Biochemist: The target is holo-[acyl-carrier-protein] synthase from Clostridium: MIEGIGLKVFEITEFNKIININKEKFINDIFTSEERKYCEKRNNGSLAVRFAAKIAWMKATGEPDIFNFLDIEIVNDELGKPNIILYGEALLFFNKMKLHESILSLSHSKNIATAFVLLQK

The starting design is a 66-residue minibinder: SEREEVFRLAERAAVEAIKEVKSPAAKREAVRLFAKHLRELNIFPDGFSEDDDEEYIVELLRLIAQ

A model of the two together, with the target as the first chain:
């Protein structure tokens, strides 16, 4: 059974504008230290697609404005497949709704970051 | 076009995720929700009308089943 889906598309130039307003504050408020470490030596799309993934997860819940971005962490396994780890209120919501899985798919081009999240009961 | 690029990226991400869903009924539900989101977000490329959404859903389910 599908609880919901979330789709988020971001223009990477728009992401760069947002981040450049106050880069250190934005990055610290949105990305965990592990996400920042993973993205340090990667292209600009890596942070943008993770931002999109967190938003897509929030959209999939139907409650897009109540979660802390730091409670939704994107982690790649050794094969490079991205997965979602939940903490805090996001984890509590996931368990309260008796969800079994957050399925995440990421893609991007030079100019566009895309994330799709599917929540299963 | 940029709109077509957005559509292709969104479709690729959705197909990859929905292929991981084990239940055929849940796959169909996910594809219908995806098509609804594409319509609501105005992501469908030019030439896709609302009359074509059911045909798109059927075609996408066939792609996912492969």
């Amino acid at each position: 059974m599908i609880e919901g889906i979330g789709l988020k598309v971001f223009e990477i130039t728009e992401f760069n504008k947002i981040i450049n307003i106050n880069k250190e504050k934005f990055i610290n408020d949105i990305f965990t230290s592990e996400e920042r470490k993973y993205c340090e030596k990667r292209n600009n799309g890596s942070l943008a697609v993770r931002f999109a993934a967190k938003i897509a997860w929030m959209k999939a819940t139907g409650e897009p404005d109540i979660f802390n971005f730091l409670d939704i962490e994107i982690v790649n396994d050794e094969l490079g497949k991205p997965n979602i780890i939940l903490y805090g209120e996001a984890l509590l919501f996931f368990n309260k709704m008796k969800l079994h899985e957050s399925i995440l798919s990421l893609s991007h081009s030079k100019n566009i970051a895309t994330a799709f999240v599917l929540l299963q009961k | 076009s940029e709109r077509e690029e957005v559509f292709r990226l969104a479709e690729r991400a959705a197909v990859e995720a929905i292929k991981e869903v084990k239940s055929p009924a849940a796959k169909r539900e996910a594809v219908r929700l995806f098509a609804k989101h594409l319509r609501e977000l105005n992501i469908f490329p030019d030439g896709f009308s609302e009359d074509d959404d059911e045909e798109y859903i059927v075609e996408l389910l066939r792609l996912i089943a492969q």

Where do they meet?

Structural biologist: All structures and binding outcomes here are computed, not measured. The binder lays two helices across the target's strands. Its first helix runs past target I112, S107, S105 and F116, while its second covers target I2, I5 and L7. Each trial is compared with the parent sequence, meaning the best design so far.

Biochemist: Is L9Y+A26R likely to gain or lose affinity?

Structural biologist: Likely to lose a great deal. In the parent sequence, L9 lies against target S107, H108 and I112, and A26 against target I2. The variant has no reliable placement. Either larger side chain might crowd the interface, but their effects cannot be separated.

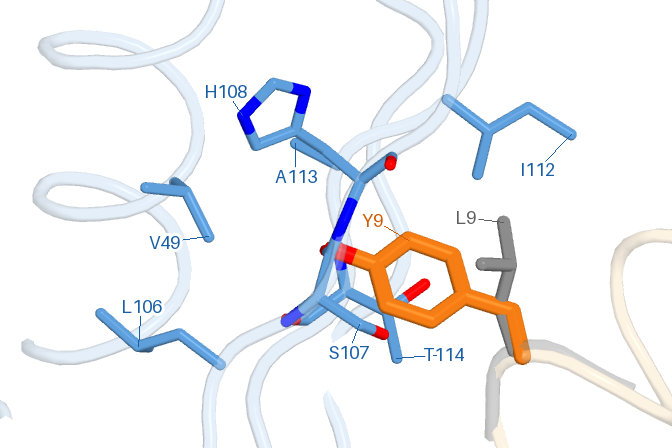
L9Y laid onto the parent pose near target S107, H108 and I112, with the old side chain gray, the new one orange and target residues blue. Each close-up shows one of several predicted models, with close polar atoms joined by dashes; the text counts only contacts that most of the models share.

Biochemist: What is the binding consequence of L9Y+F34W?

Structural biologist: Reduced binding is predicted, in a different pose. Y9 leaves the target's S107 region for G4 and I5. W34 keeps the phenylalanine's contact with target F116 and adds L7. The bigger rings find partners, but apparently not enough to make up for the original fit.

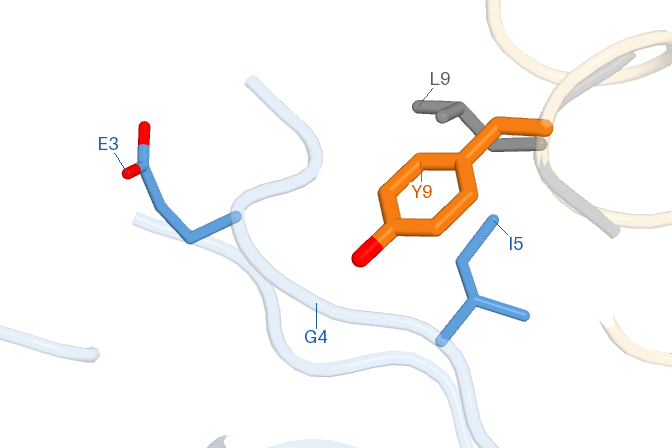
L9Y beside target E3, G4 and I5, with the old binder laid onto the new pose.

Biochemist: Does I18N+E29V strengthen or weaken binding?

Structural biologist: It is predicted to weaken it sharply. I18 rests on target F116, whereas polar N18 finds no lasting partner. E29 hydrogen-bonds to the backbone of target I2, which a valine side chain cannot do, and V29 ends up at target I112 as the binder shifts. Either loss could matter.

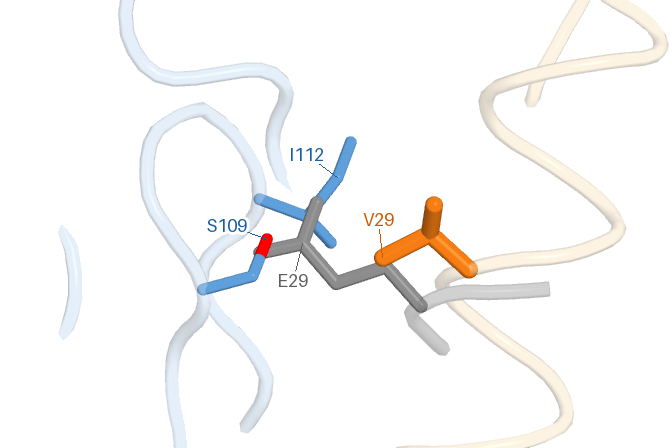
E29V near target S109 and I112, with the old binder laid onto the new pose.

Biochemist: Does A26L+I43V hold the target more firmly than the parent sequence does?

Structural biologist: No, far less firmly in the prediction. A26 sits against target I2, and I43, in a binder loop, only grazes target L7 and V9. No dependable pose emerges, so the contacts cannot explain how these seemingly mild hydrophobic substitutions cost so much.

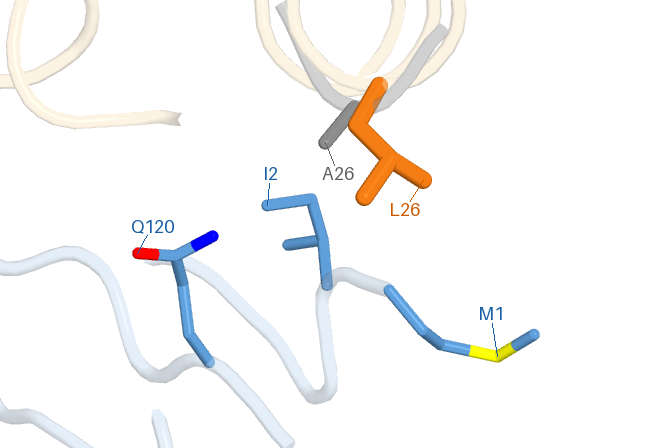
A26L laid onto the parent pose, near target M1, I2 and Q120.

Biochemist: Tighter or looser after E2Q+E29K?

Structural biologist: Much looser, as modelled, with no trustworthy pose. Q2 removes a negative charge near target E11, which ought to ease repulsion. Lysine, however, cannot accept a hydrogen bond from the target's I2 backbone as E29 may. I suspect position 29, though the pair leaves that unproven.

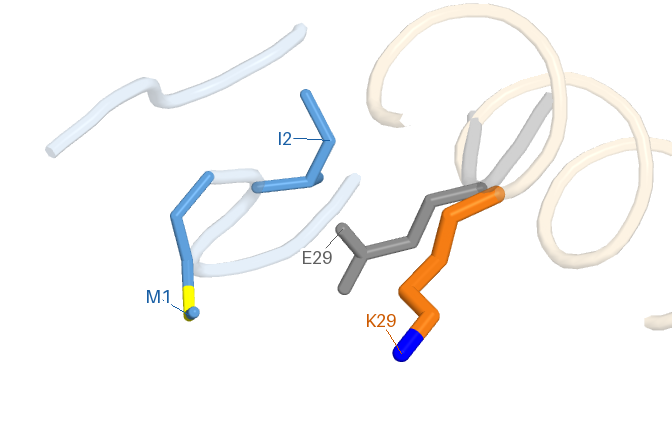
E29K laid onto the parent pose, beside target M1 and I2.

Biochemist: Would L9M+L41I gain or lose affinity?

Structural biologist: Likely neither; predicted affinity holds, although the pose changes. M9 moves from target S107, H108 and I112 to G4 and I5. Position 41 trades target L7 for I103, S105 and F116. Both side chains remain hydrophobic and seem to find comparable packing elsewhere. The parent sequence stays.

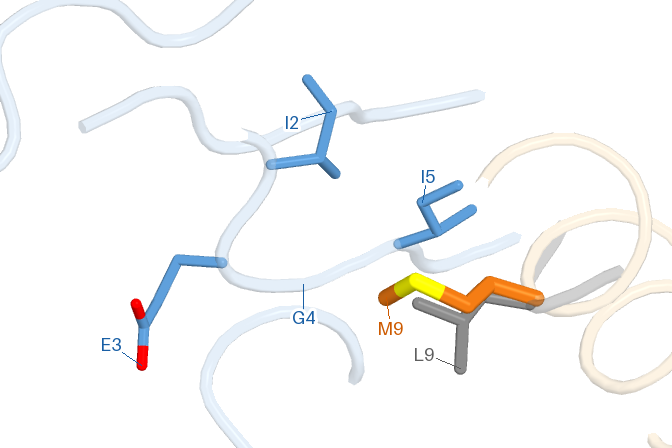
L9M near target I2, E3, G4 and I5, with the old binder laid onto the new pose.

Biochemist: How does A30R+L41A affect binding?

Structural biologist: Predicted binding is greatly reduced, and the binder has no convincing placement. A30 nestles against target I2, where a long, charged arginine may not fit. Alanine at 41 also removes most of the side chain that touched target L7. Either could be responsible.

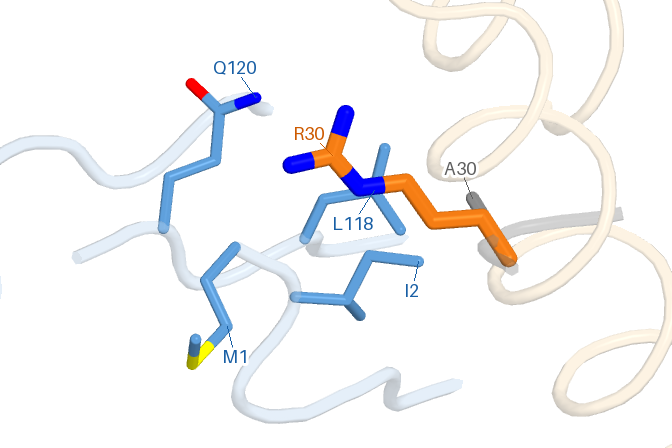
A30R with target M1, I2, L118 and Q120.

Biochemist: Is E16L+E20F expected to strengthen or weaken binding?

Structural biologist: Neither; predicted binding stays about the same. L16 gives up the glutamate's hydrogen bond to target S105 and hardly reaches it. F20 loses the salt bridge to target K81 but lies against K81 and I103, and no longer puts a negative charge near target E101. Those changes may cancel, and the pair is not kept.

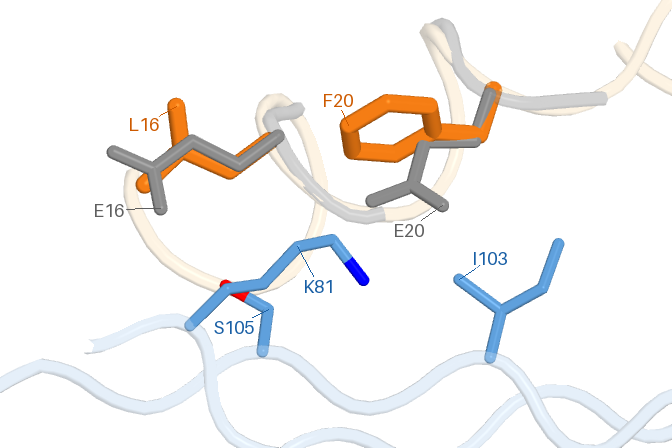
E20F and E16L with target K81, I103 and S105.

Biochemist: Is the target bound more firmly with I18Q+F34I?

Structural biologist: No, less firmly by the calculation, and in another pose. I18 and F34 both lean on target F116. Q18 has no steady contact, and I34 touches target L7 instead. That suggests hydrophobic cover of target F116 helps seat the binder.

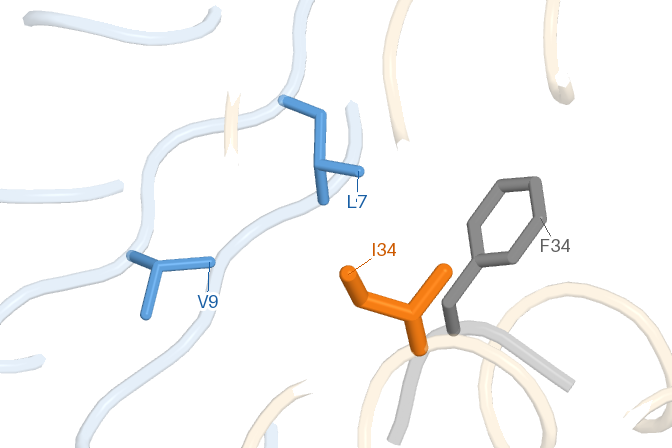
F34I near target L7 and V9, with the old binder laid onto the new pose.

Biochemist: Tighter or looser with A10I+A14S?

Structural biologist: Looser, the model predicts. A10 touches target L7, and A14 target F116. After a shift in pose, I10 meets target I5 and S14 merely brushes L7. The alanines probably let the helix lie close to the strands, which added bulk or polarity could disturb.

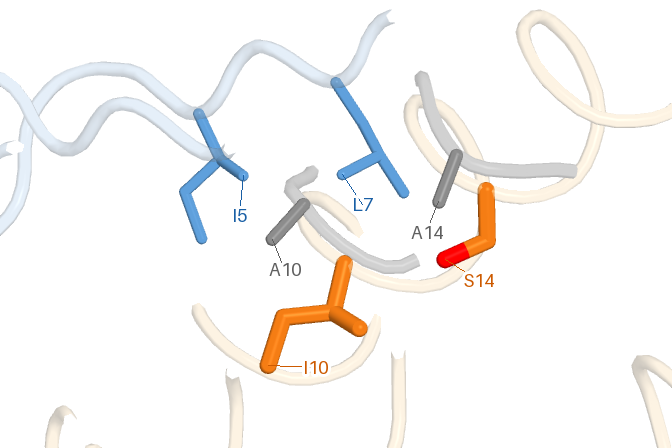
A10I and A14S near target I5 and L7, with the old binder laid onto the new pose.

Biochemist: Is A26D+L41E likely to gain or lose affinity?

Structural biologist: Likely to gain. D26 keeps the alanine's contact with target I2, adds packing against M1 and hydrogen-bonds to M1's backbone. E41 exchanges packing on target L7 for a salt bridge with K59, while binder V21 loses touch with target Q120. Both acids find polar partners at the edges of the hydrophobic patch, which plausibly explains the gain, though neither can take sole credit. This becomes the parent sequence.

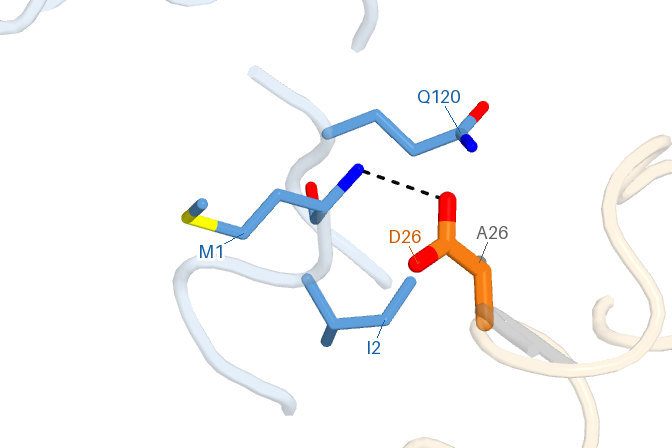
A26D with target M1, I2 and Q120.

Biochemist: What does F34L+I43V do to binding?

Structural biologist: It greatly reduces predicted binding, leaving no reliable pose. F34 contacts target F116, and leucine may not fill the ring's space. I43 only skims target L7, yet I43V has now appeared in two heavy predicted losses, so I cannot assume it is harmless.

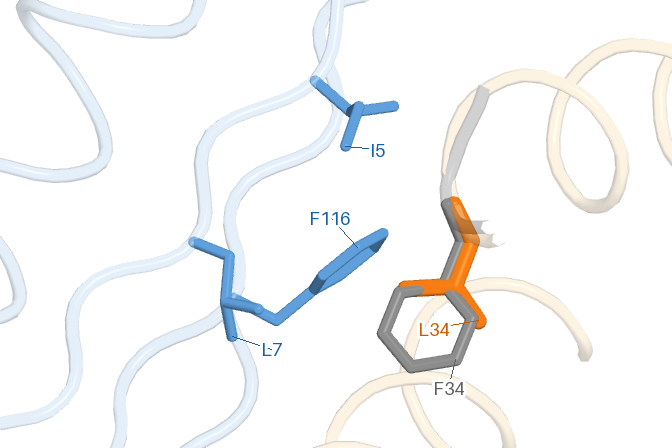
F34L laid onto the parent pose, near target I5, L7 and F116.

Biochemist: Does R12E+H37N strengthen or weaken the interaction?

Structural biologist: It is predicted to strengthen it. R12 scarcely reaches target S105 and S107, whereas E12 settles against S107. N37 keeps the histidine's contact with target I5, and binder E16 now also packs against target S105. The first helix may sit more snugly, but these modest changes do not fully explain the gain. Both substitutions join the parent sequence.

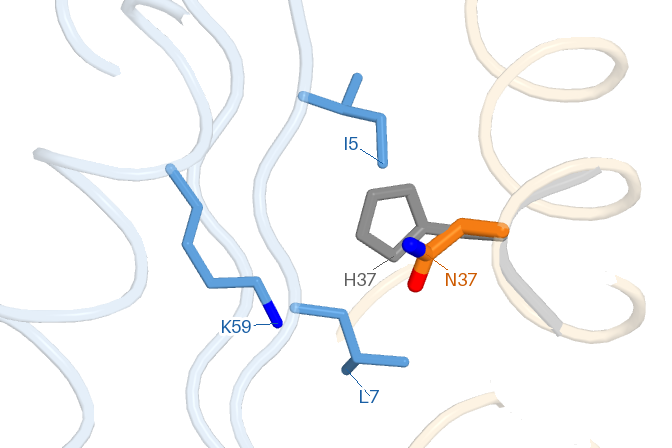
H37N with target I5, L7 and K59.

Biochemist: Does E2R+V58E leave the target more firmly bound?

Structural biologist: No, much less firmly, as computed. Arginine might seem a good partner for target E11, which lies near binder E2, but the pose changes and R2 lands on target M1. Position 58, in the third helix, has no steady target contact before or after, so any effect there is probably indirect, perhaps on the binder's fold.

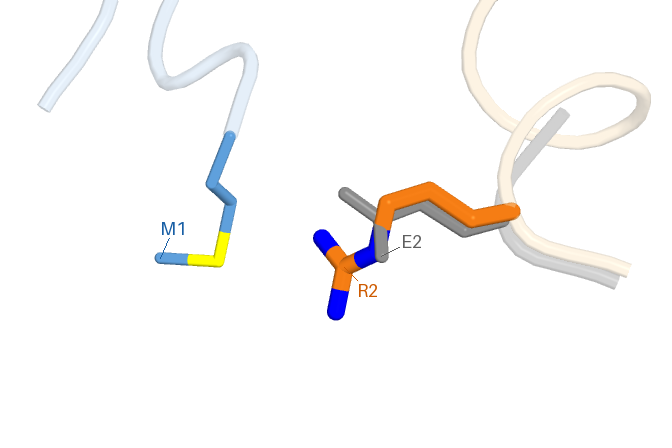
E2R beside target M1, with the old binder laid onto the new pose.

Biochemist: Tighter or looser after E20Q+A35V?

Structural biologist: Neither, really, in the prediction. Q20 still touches target I103, but loses both the attraction to K81 and the repulsion from E101. Position 35 makes no lasting target contact as alanine or valine. As with F20, the salt bridge looks dispensable. The parent sequence is unchanged.

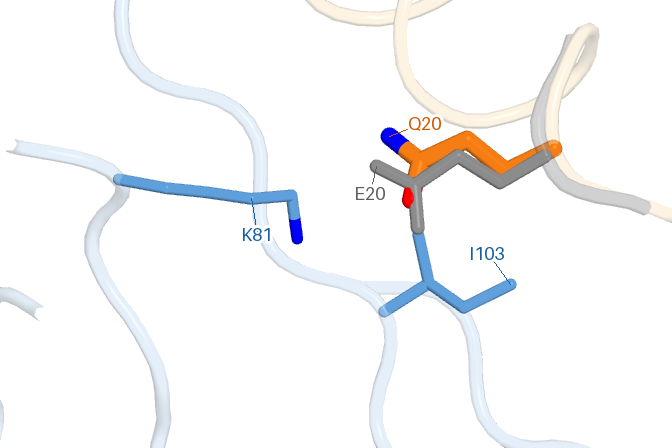
E20Q with target K81 and I103.

Biochemist: Should A13N+A30M gain or lose affinity?

Structural biologist: It is expected to lose heavily, with no credible pose. A13 lies against target S105, with a backbone hydrogen bond, and A30 against target I2. Both are close approaches that may lack room for more side chain. That would fit the A30R trial too, though neither isolates position 30.

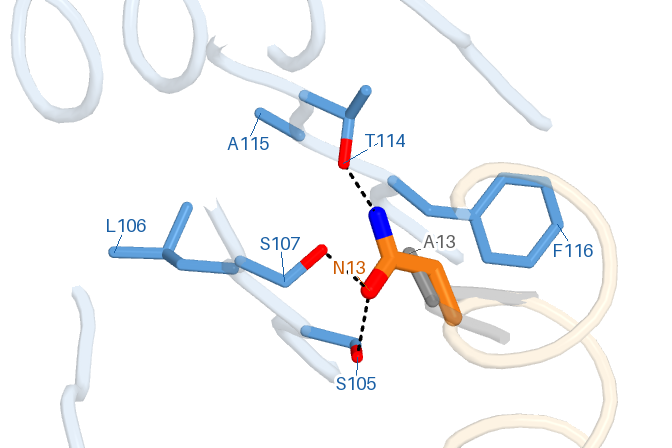
A13N with target S105, L106, S107 and F116.

Biochemist: What is the binding consequence of A14P+E41D?

Structural biologist: Greatly reduced binding is predicted, and the placement is uncertain. A14 touches target F116 from within the first helix, which proline is liable to distort. D41 keeps the charge of E41 but is shorter and may not reach target K59. Their shares cannot be separated.

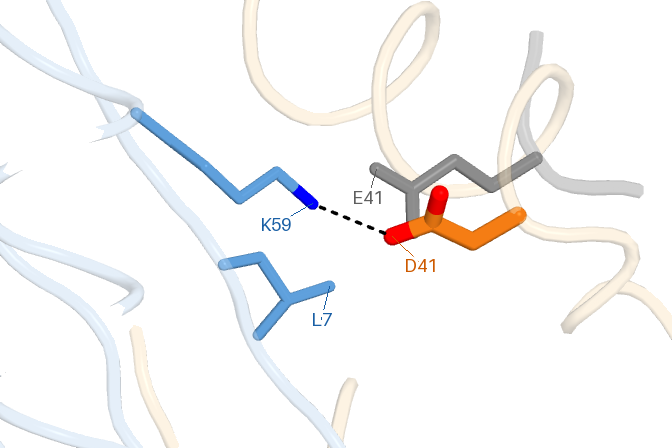
E41D with target L7 and K59.

Biochemist: Which design comes out best overall?

Structural biologist: The one carrying R12E+A26D+H37N+L41E, which has a confidently modelled interface and better predicted binding than the start: SEREEVFRLAEEAAVEAIKEVKSPADKREAVRLFAKNLREENIFPDGFSEDDDEEYIVELLRLIAQ

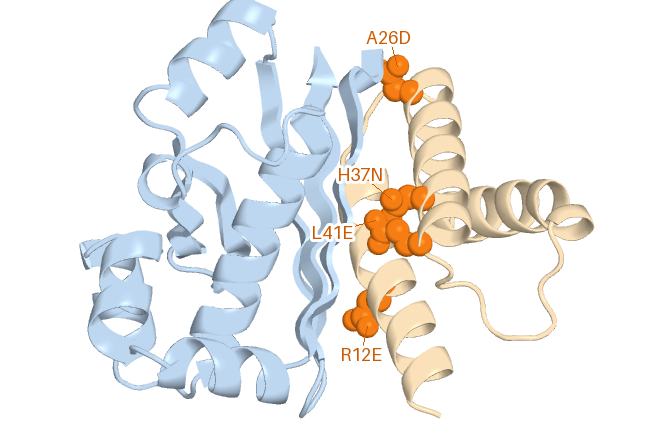
The final complex, with the target pale blue, the binder pale orange and side chains that differ from the start as orange spheres.

Biochemist: So what does this target want from a binder?

Structural biologist: The predictions favor a close-fitting hydrophobic center with polar edges. On the binder, that means small residues at 10, 13, 14 and 30, I18 and F34 against target F116, and L9 beside target S107, H108 and I112. Binder V6, A17 and L33 extend the packing, and E5 hydrogen-bonds to target S109, though these were never varied.

At the edges, they favor D26 at the target's M1 backbone together with E41 at target K59, and E12 against target S107 together with N37 against target I5. Binder positions 16 and 20 look tolerant.

They argue against enlarging those alanines, putting proline in the first helix, making position 18 polar, or replacing F34 or E29. Removing the like-charge pairing at binder E2 brought no predicted gain in either combination. Because every substitution came with a partner, these preferences are inferences from pairs.